User: A tryptophan sits among the helices that form the binding site on this target, a TIGR02301 family protein from Pseudomonadota.

The target sequence is: MKRSARKTLSCSKRRNAFLAFALAVGTLGLAANTGMAASDVKPYDDRLLRLSEILGAIHYLRELCGANEGQYWRDRMRDLMDAEGSSALRRAKLTRAFNQGYRSYSRTYNTCSPSAQTAITRFLSEGSSLSEGLLKAFP

The starting minibinder is: MAELTPEEQGRRIAEANRGPFGDPEAVLNDPSAGLSPEERRARLRARLRRLRRLMRIAARTPEGLTPEDE

A model of the two together, with the target as the first chain:
């Protein structure tokens, strides 16, 4: 017996159901590796950064008050960074702190007032104490 | 107020951010390359002792440090 054909078309619907979305390619989008910039972070960083700011402030304020020292305090800051063997990133951080101390006081003081002279005295005392504390941290 | 060219505006911003070291990111040399850790430590300590002394001298020398003070 042969053939009996029926045909028919059917339109099926499908659902695009797959909710299973792919979602998600949970791409492991990389979170950053907070890598190892840590080699530039030292236990005394806060004190050295503060000392750098103080040197910058003194660099401005003593010149404002007629000490006429030129680049003396900048050069002392450079000597510290050179002796430490600071990386380029660390030198940029320390020199930025120095420049910020300089600029902060240049915006605040434009004459050698008694308050400028008091600030100089306080910064020299704090800077000497920080240098002492850093020496103790480097036995 | 005349309008600044982009180059002049960039120069003004750089000048406003400069300090005695100039651009901080331009300070890249490392004269201690090749020193051992102990040599770097000894040099750093010597510089810290000198700085402590110079700050104490400066505190009583408002007219400025001289080469003889070092």
């Amino acid at each position: 017996m042969k053939r009996s054909a029926r045909k028919t078309l059917s339109c099926s619907k499908r659902r695009n159901a797959f909710l299973a979305f792919a979602l998600a390619v949970g791409t492991l989008g990389l979170a950053a590796n907070t890598g190892m910039a840590a080699s530039d972070v030292k236990p005394y960083d806060d004190r050295l950064l503060r000392l750098s700011e103080i040197l910058g402030a003194i660099h401005y304020l003593r010149e404002l008050c007629g000490a006429n020292e030129g680049q003396y305090w900048r050069d002392r800051m450079r000597d510290l960074m050179d002796a430490e063997g600071s990386s380029a990133l660390r030198r940029a951080k320390l020199t930025r702190a120095f420049n910020q101390g300089y600029r902060s006081y240049s915006r605040t003081y434009n004459t050698c007032s008694p308050s400028a002279q008091t600030a100089i005295t306080r910064f020299l005392s704090e800077g000497s104490s920080l240098s002492e504390g850093l020496l103790k941290a480097f036995p | 107020m005349a309008e600044l060219t982009p180059e002049e505006q960039g120069r003004r911003i750089a000048e406003a951010n400069r300090g005695p070291f100039g651009d901080p990111e331009a300070v890249l040399n490392d004269p201690s390359a090749g020193l051992s850790p102990e040599e770097r430590r000894a040099r750093l300590r010597a510089r810290l002792r000198r700085l402590r002394r110079l700050m104490r001298i400066a505190a009583r020398t408002p007219e400025g440090l001289t080469p003889e003070d070092e």

How do they meet?

Model: The binder's third helix lies against target Trp73, Leu124 and Leu135, while its first loop reaches target Phe98. Structures and outcomes here all come from computation, with nothing measured in a lab. Each trial makes substitutions in the baseline, the best binder so far.

User: True or false: A16P, L48R and R50N together change binding very little.

Model: False; predicted binding deteriorates and the pose shifts. Helix residue Leu48 touches target Leu80, Leu134 and Leu135, but arginine keeps only Leu135. Asn50 trades a salt bridge to target Asp79 for a backbone hydrogen bond, and position 16 stays peripheral. A charge among leucines is a plausible cause, though not isolated.

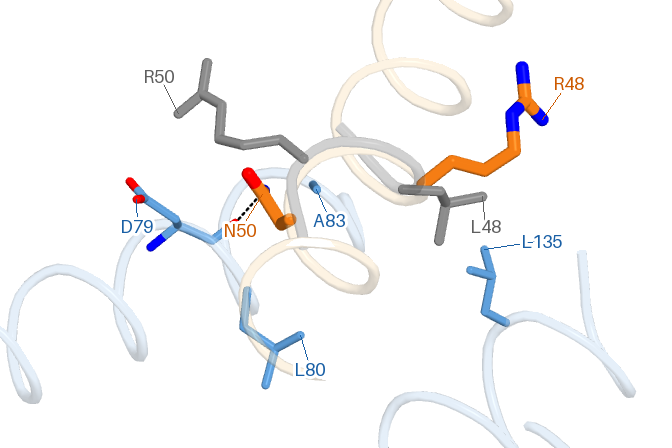
L48R and R50N near target Asp79, Leu80 and Leu135, with the old binder overlaid on the new pose (old side chains gray, new orange, target blue). In every panel, a dashed line is a polar contact in that particular model; the discussion ignores those that don't recur across predictions.

User: T61W would impair recognition of the target. True?

Model: Not true; predicted recognition stays steady. This loop position loses its backbone hydrogen bond to target Arg62, and the large ring finds little to touch. The baseline stands.

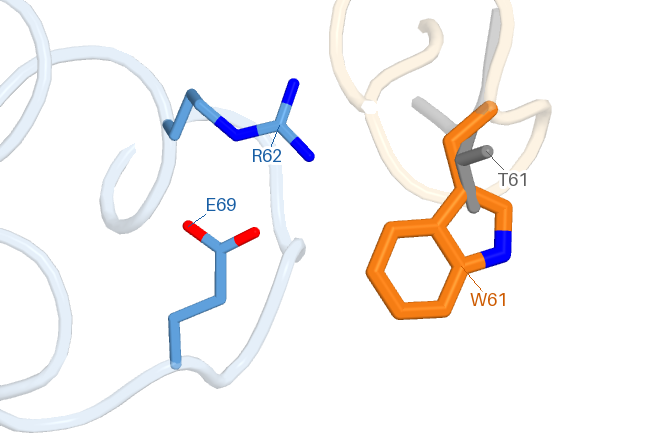
T61W near target Arg62 and Glu69.

User: What's the likely effect of S32V with R49E?

Model: Likely no real change, so neither is kept. Loop position 32 only grazes target Asp82 either way. Helix position 49 rests on target Leu135 with either charge, suggesting that charge matters little there.

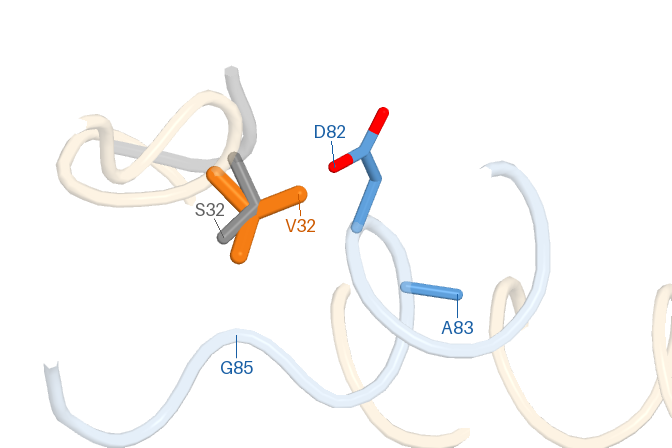
S32V near target Asp82, Ala83 and Gly85.

User: Is the G19P, S32N variant a stronger binder than the baseline?

Model: No, it is predicted to be equivalent. In the loops, Pro19 settles against target Asn99 and Asn32 hydrogen-bonds to the backbone of target Asp82. Losses elsewhere, including binder Glu25's salt bridge to target Arg96, may offset this.

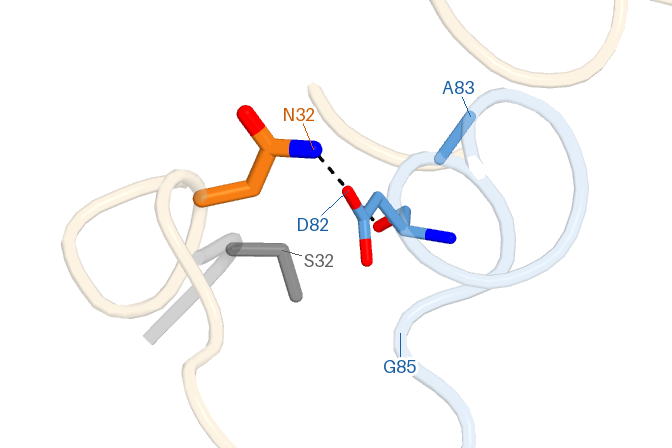
S32N near target Asp82, Ala83 and Gly85.

User: True or false: A59K makes little difference to binding.

Model: True, as modelled. Near the third helix's end, lysine keeps alanine's contact with target Leu124 and adds a hydrogen bond to target Ser125, but the binder's Glu25 salt bridge again disappears. The baseline is unchanged.

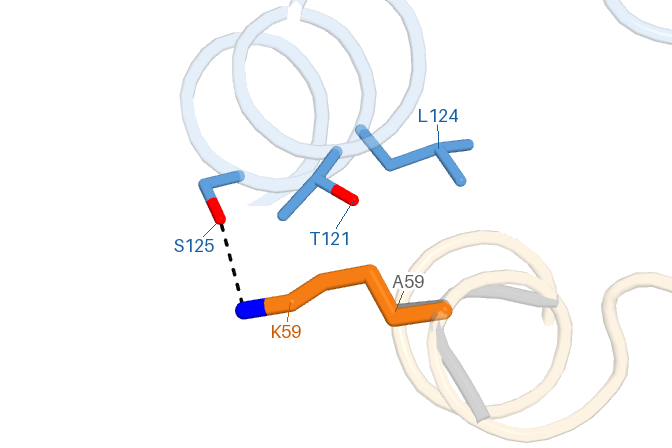
A59K near target Thr121, Leu124 and Ser125.

User: Would R49T impair recognition?

Model: No, computed recognition holds, and the baseline stays. The shorter threonine almost loses touch with target Leu135, so this contact appears dispensable.

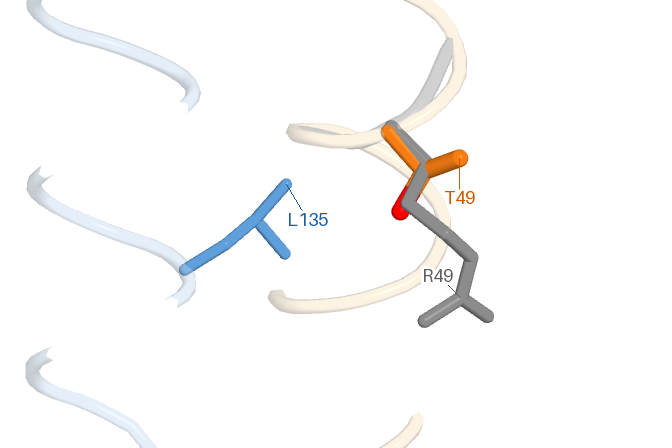
R49T beside target Leu135.

User: What should we expect from R18P?

Model: A predicted gain in binding, making this the new baseline. Loop residue Arg18 only brushes target Arg103; proline brushes that and Asn99. Elsewhere, binder Gln9 gains contact with target Leu89, and binder Ile13 with target Ala92 and Arg96, while some other contacts go. Proline may help by stiffening the loop or removing a positive charge near Arg103.

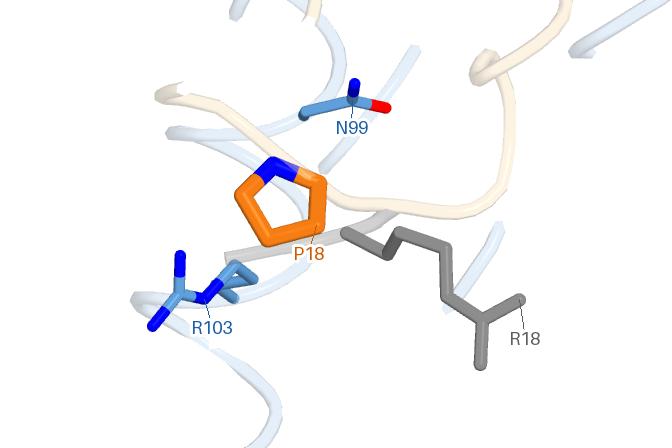
R18P near target Asn99 and Arg103.

User: Does the F21Y, D30N variant bind more strongly?

Model: No, the prediction is about equal, so neither is adopted. Like phenylalanine, Tyr21 reaches from its loop into a pocket of target Arg74, Met77, Arg78, Met81, Thr95 and Phe98, which seems to accept either ring. Asn30, also in a loop, moves against target Arg91.

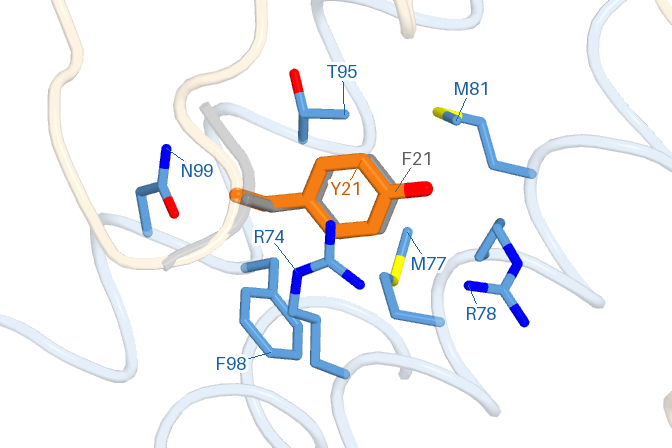
F21Y among target Arg74, Met77, Arg78, Met81 and Phe98.

User: True or false: F21D with R52A leaves binding much as it is.

Model: False; modelled binding weakens. Asp21 forms salt bridges with target Arg74 and Arg78 but loses the pocket's methionines. On the third helix, Ala52 gives up arginine's salt bridge to target Glu132, although binder Arg56 picks one up. The new charge pairs probably cannot replace a buried ring, but either substitution could be responsible.

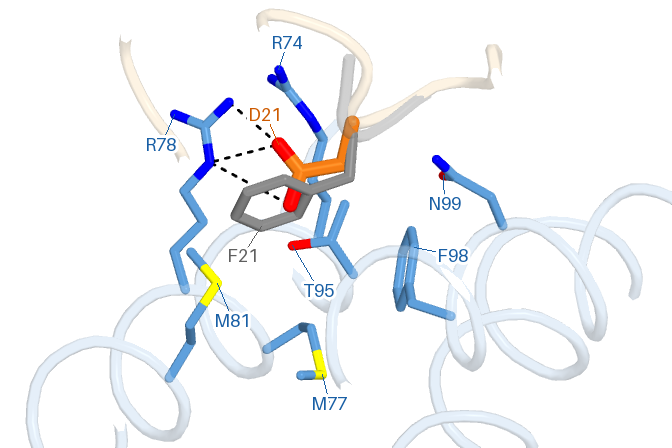
F21D among target Arg74, Met77, Arg78, Met81 and Phe98.

User: P24V with E63K would impair recognition. True?

Model: Not true; recognition is predicted to improve, and both enter the baseline. Position 24, in the second helix, has no stable target contact before or after, and loop position 63 only skims target Gly66 and Ala67. Binder Asn17 gains hydrogen bonds to target Thr95 and Asn99, so the benefit may be indirect.

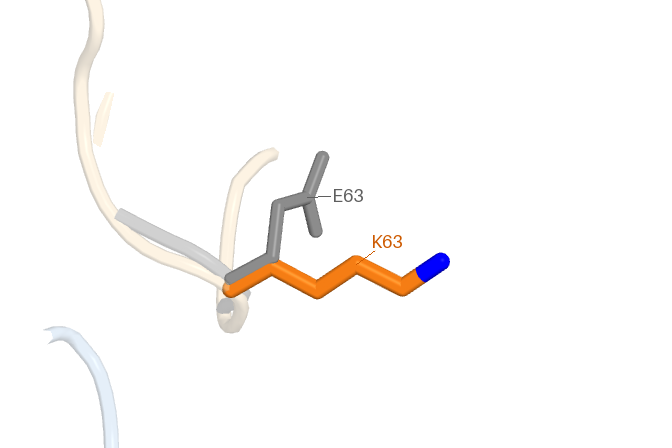
E63K, with no target residue close enough to draw.

User: What's the likely effect of P20A?

Model: Likely a loss in binding. Loop residue Pro20 nestles against target His59, Phe98 and Tyr102. Alanine keeps only Tyr102 of these, adding a backbone hydrogen bond to target Asn99, and binder Asn17 loses its hydrogen bonds to Thr95 and Asn99. Proline's ring probably both fills this aromatic corner and shapes the loop.

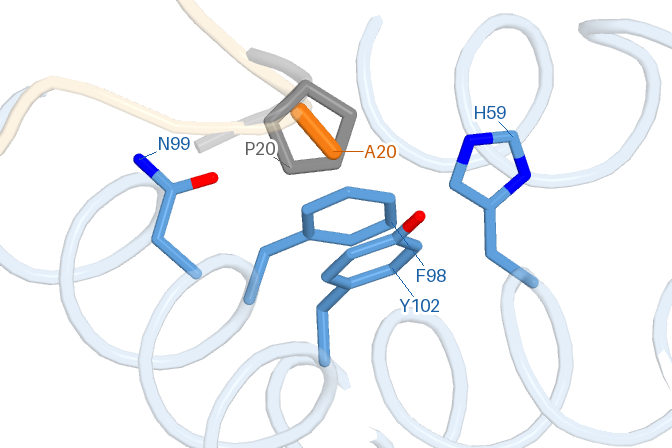
P20A near target His59, Phe98, Asn99 and Tyr102.

User: Is the variant with E7Y, L48V and A58E stronger than the baseline?

Model: No, it is computed to be equivalent and is not kept. Tyr7, in the first helix, gains contact with target Ala88. Val48 stays on target Leu134 and Leu135, trading Phe138 for Ser131. Helix residue Glu58 forms a salt bridge with target Arg62 but sits near the like-charged target Glu69. Binder Asn17 loses the same hydrogen bonds as with P20A, so they alone do not seem decisive.

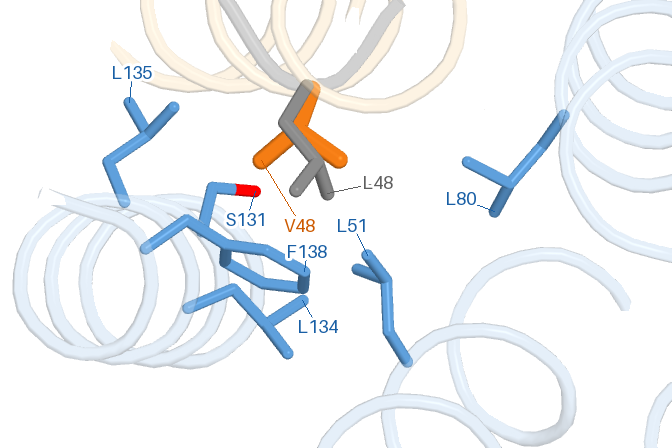
L48V near target Ser131, Leu134, Leu135 and Phe138.

User: True or false: N29V, L44I and L65V together hardly change binding.

Model: False; predicted binding improves, and all three join the baseline. In the loops, Val29 keeps the backbone hydrogen bond to target Arg91, and Val65 stays on target Tyr72 but leaves Trp73. Helix residue Ile44 touches target Ala83, Glu84 and Phe138, as leucine does. These contacts do not explain the gain, though it may reflect better seating: binder Arg40 now bonds to the backbone of Ala83, and binder Leu48 regains target Leu80.

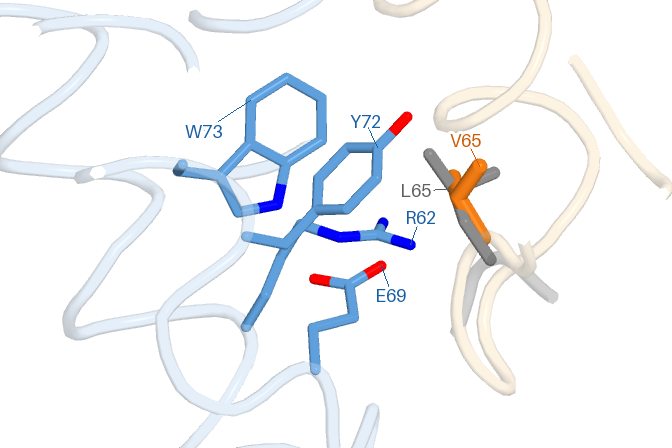
L65V near target Arg62, Glu69, Tyr72 and Trp73.

User: L28E with R56Y would impair recognition. True?

Model: True, and the predicted loss is large. Position 28, in the second helix, merely goes from grazing target Arg91 to grazing Ser87. On the third helix, Tyr56 loses arginine's hydrogen bond to target Ser128 and finds no lasting partner. That loss may contribute, but neither substitution is tested alone.

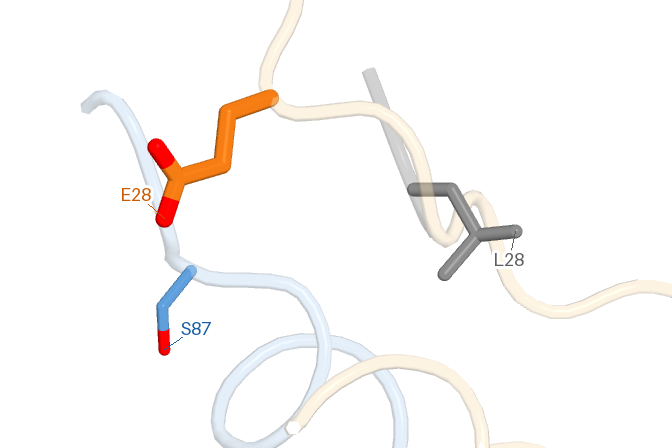
L28E near target Ser87, with the old binder overlaid on the new pose.

User: What's the likely effect of P20A with A59E?

Model: Likely a severe loss in binding, with a shifted pose. Ala20 leaves target His59, Phe98 and Tyr102 for Asn99, and the binder's first helix loses contacts. Glu59 keeps target Leu124 and adds Ser125. P20A is already unfavorable alone on an earlier baseline; the glutamate's share is unclear.

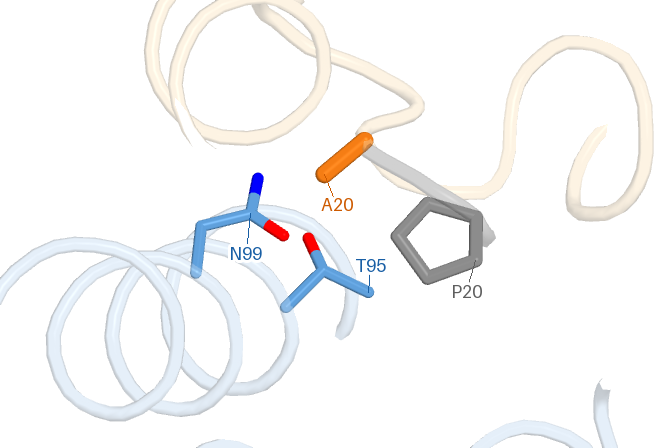
P20A near target Thr95 and Asn99, with the old binder overlaid on the new pose.

User: Is the P31W, R43W variant a stronger binder?

Model: No, it is predicted to be far weaker. Loop residue Trp31 keeps proline's contact with target Asp82 and adds a hydrogen bond, while helix residue Trp43 touches target Ala83 as arginine does. Local contacts do not explain the drop. The bulky rings may disturb the binder's shape, as its Asn17 also changes partners.

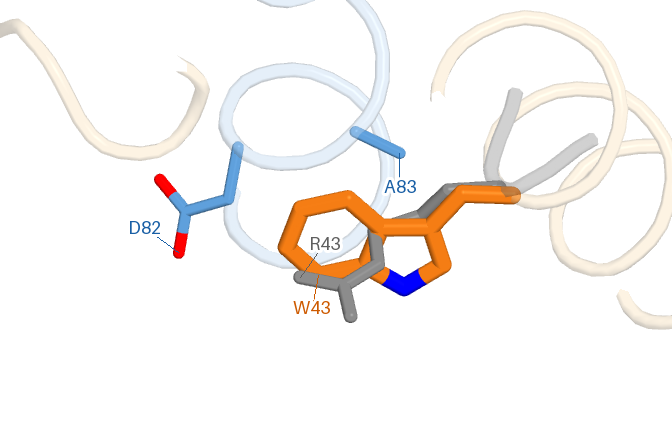
R43W near target Asp82 and Ala83.

User: Which design comes out best?

Model: The one carrying R18P, P24V, N29V, L44I, E63K and L65V, whose confidently modelled interface is predicted to be far better than the starting one.

Its sequence is: MAELTPEEQGRRIAEANPGPFGDVEAVLVDPSAGLSPEERRARIRARLRRLRRLMRIAARTPKGVTPEDE

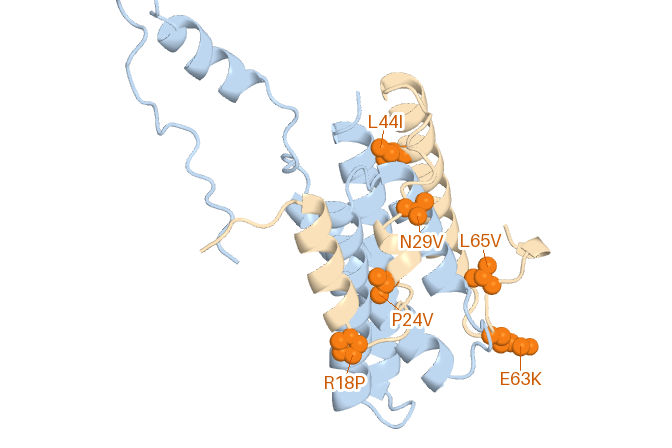
The final complex, with the target pale blue, the binder pale orange and the changed side chains as orange spheres.

User: So what does this target want from a binder?

Model: The predictions favor proline at binder position 20, against target His59, Phe98 and Tyr102, and an aromatic ring at 21, in the pocket lined by target Met77 and Met81. Proline at 18 helps, apparently by supporting that loop.

On the third helix, the favored design sets nonpolar side chains at 44, 48, 51 and 55 against a surface including target Leu55, Trp73, Leu134 and Phe138. Binder Arg50, Arg52 and Arg56 pair with target Asp79, Glu132 and Ser128, though none is tested alone. Position 49 is tolerant.

The predictions argue most directly against alanine at 20. From combined substitutions, they also caution against charge at 21, 28 or 48, removing those arginines, and tryptophans at 31 and 43.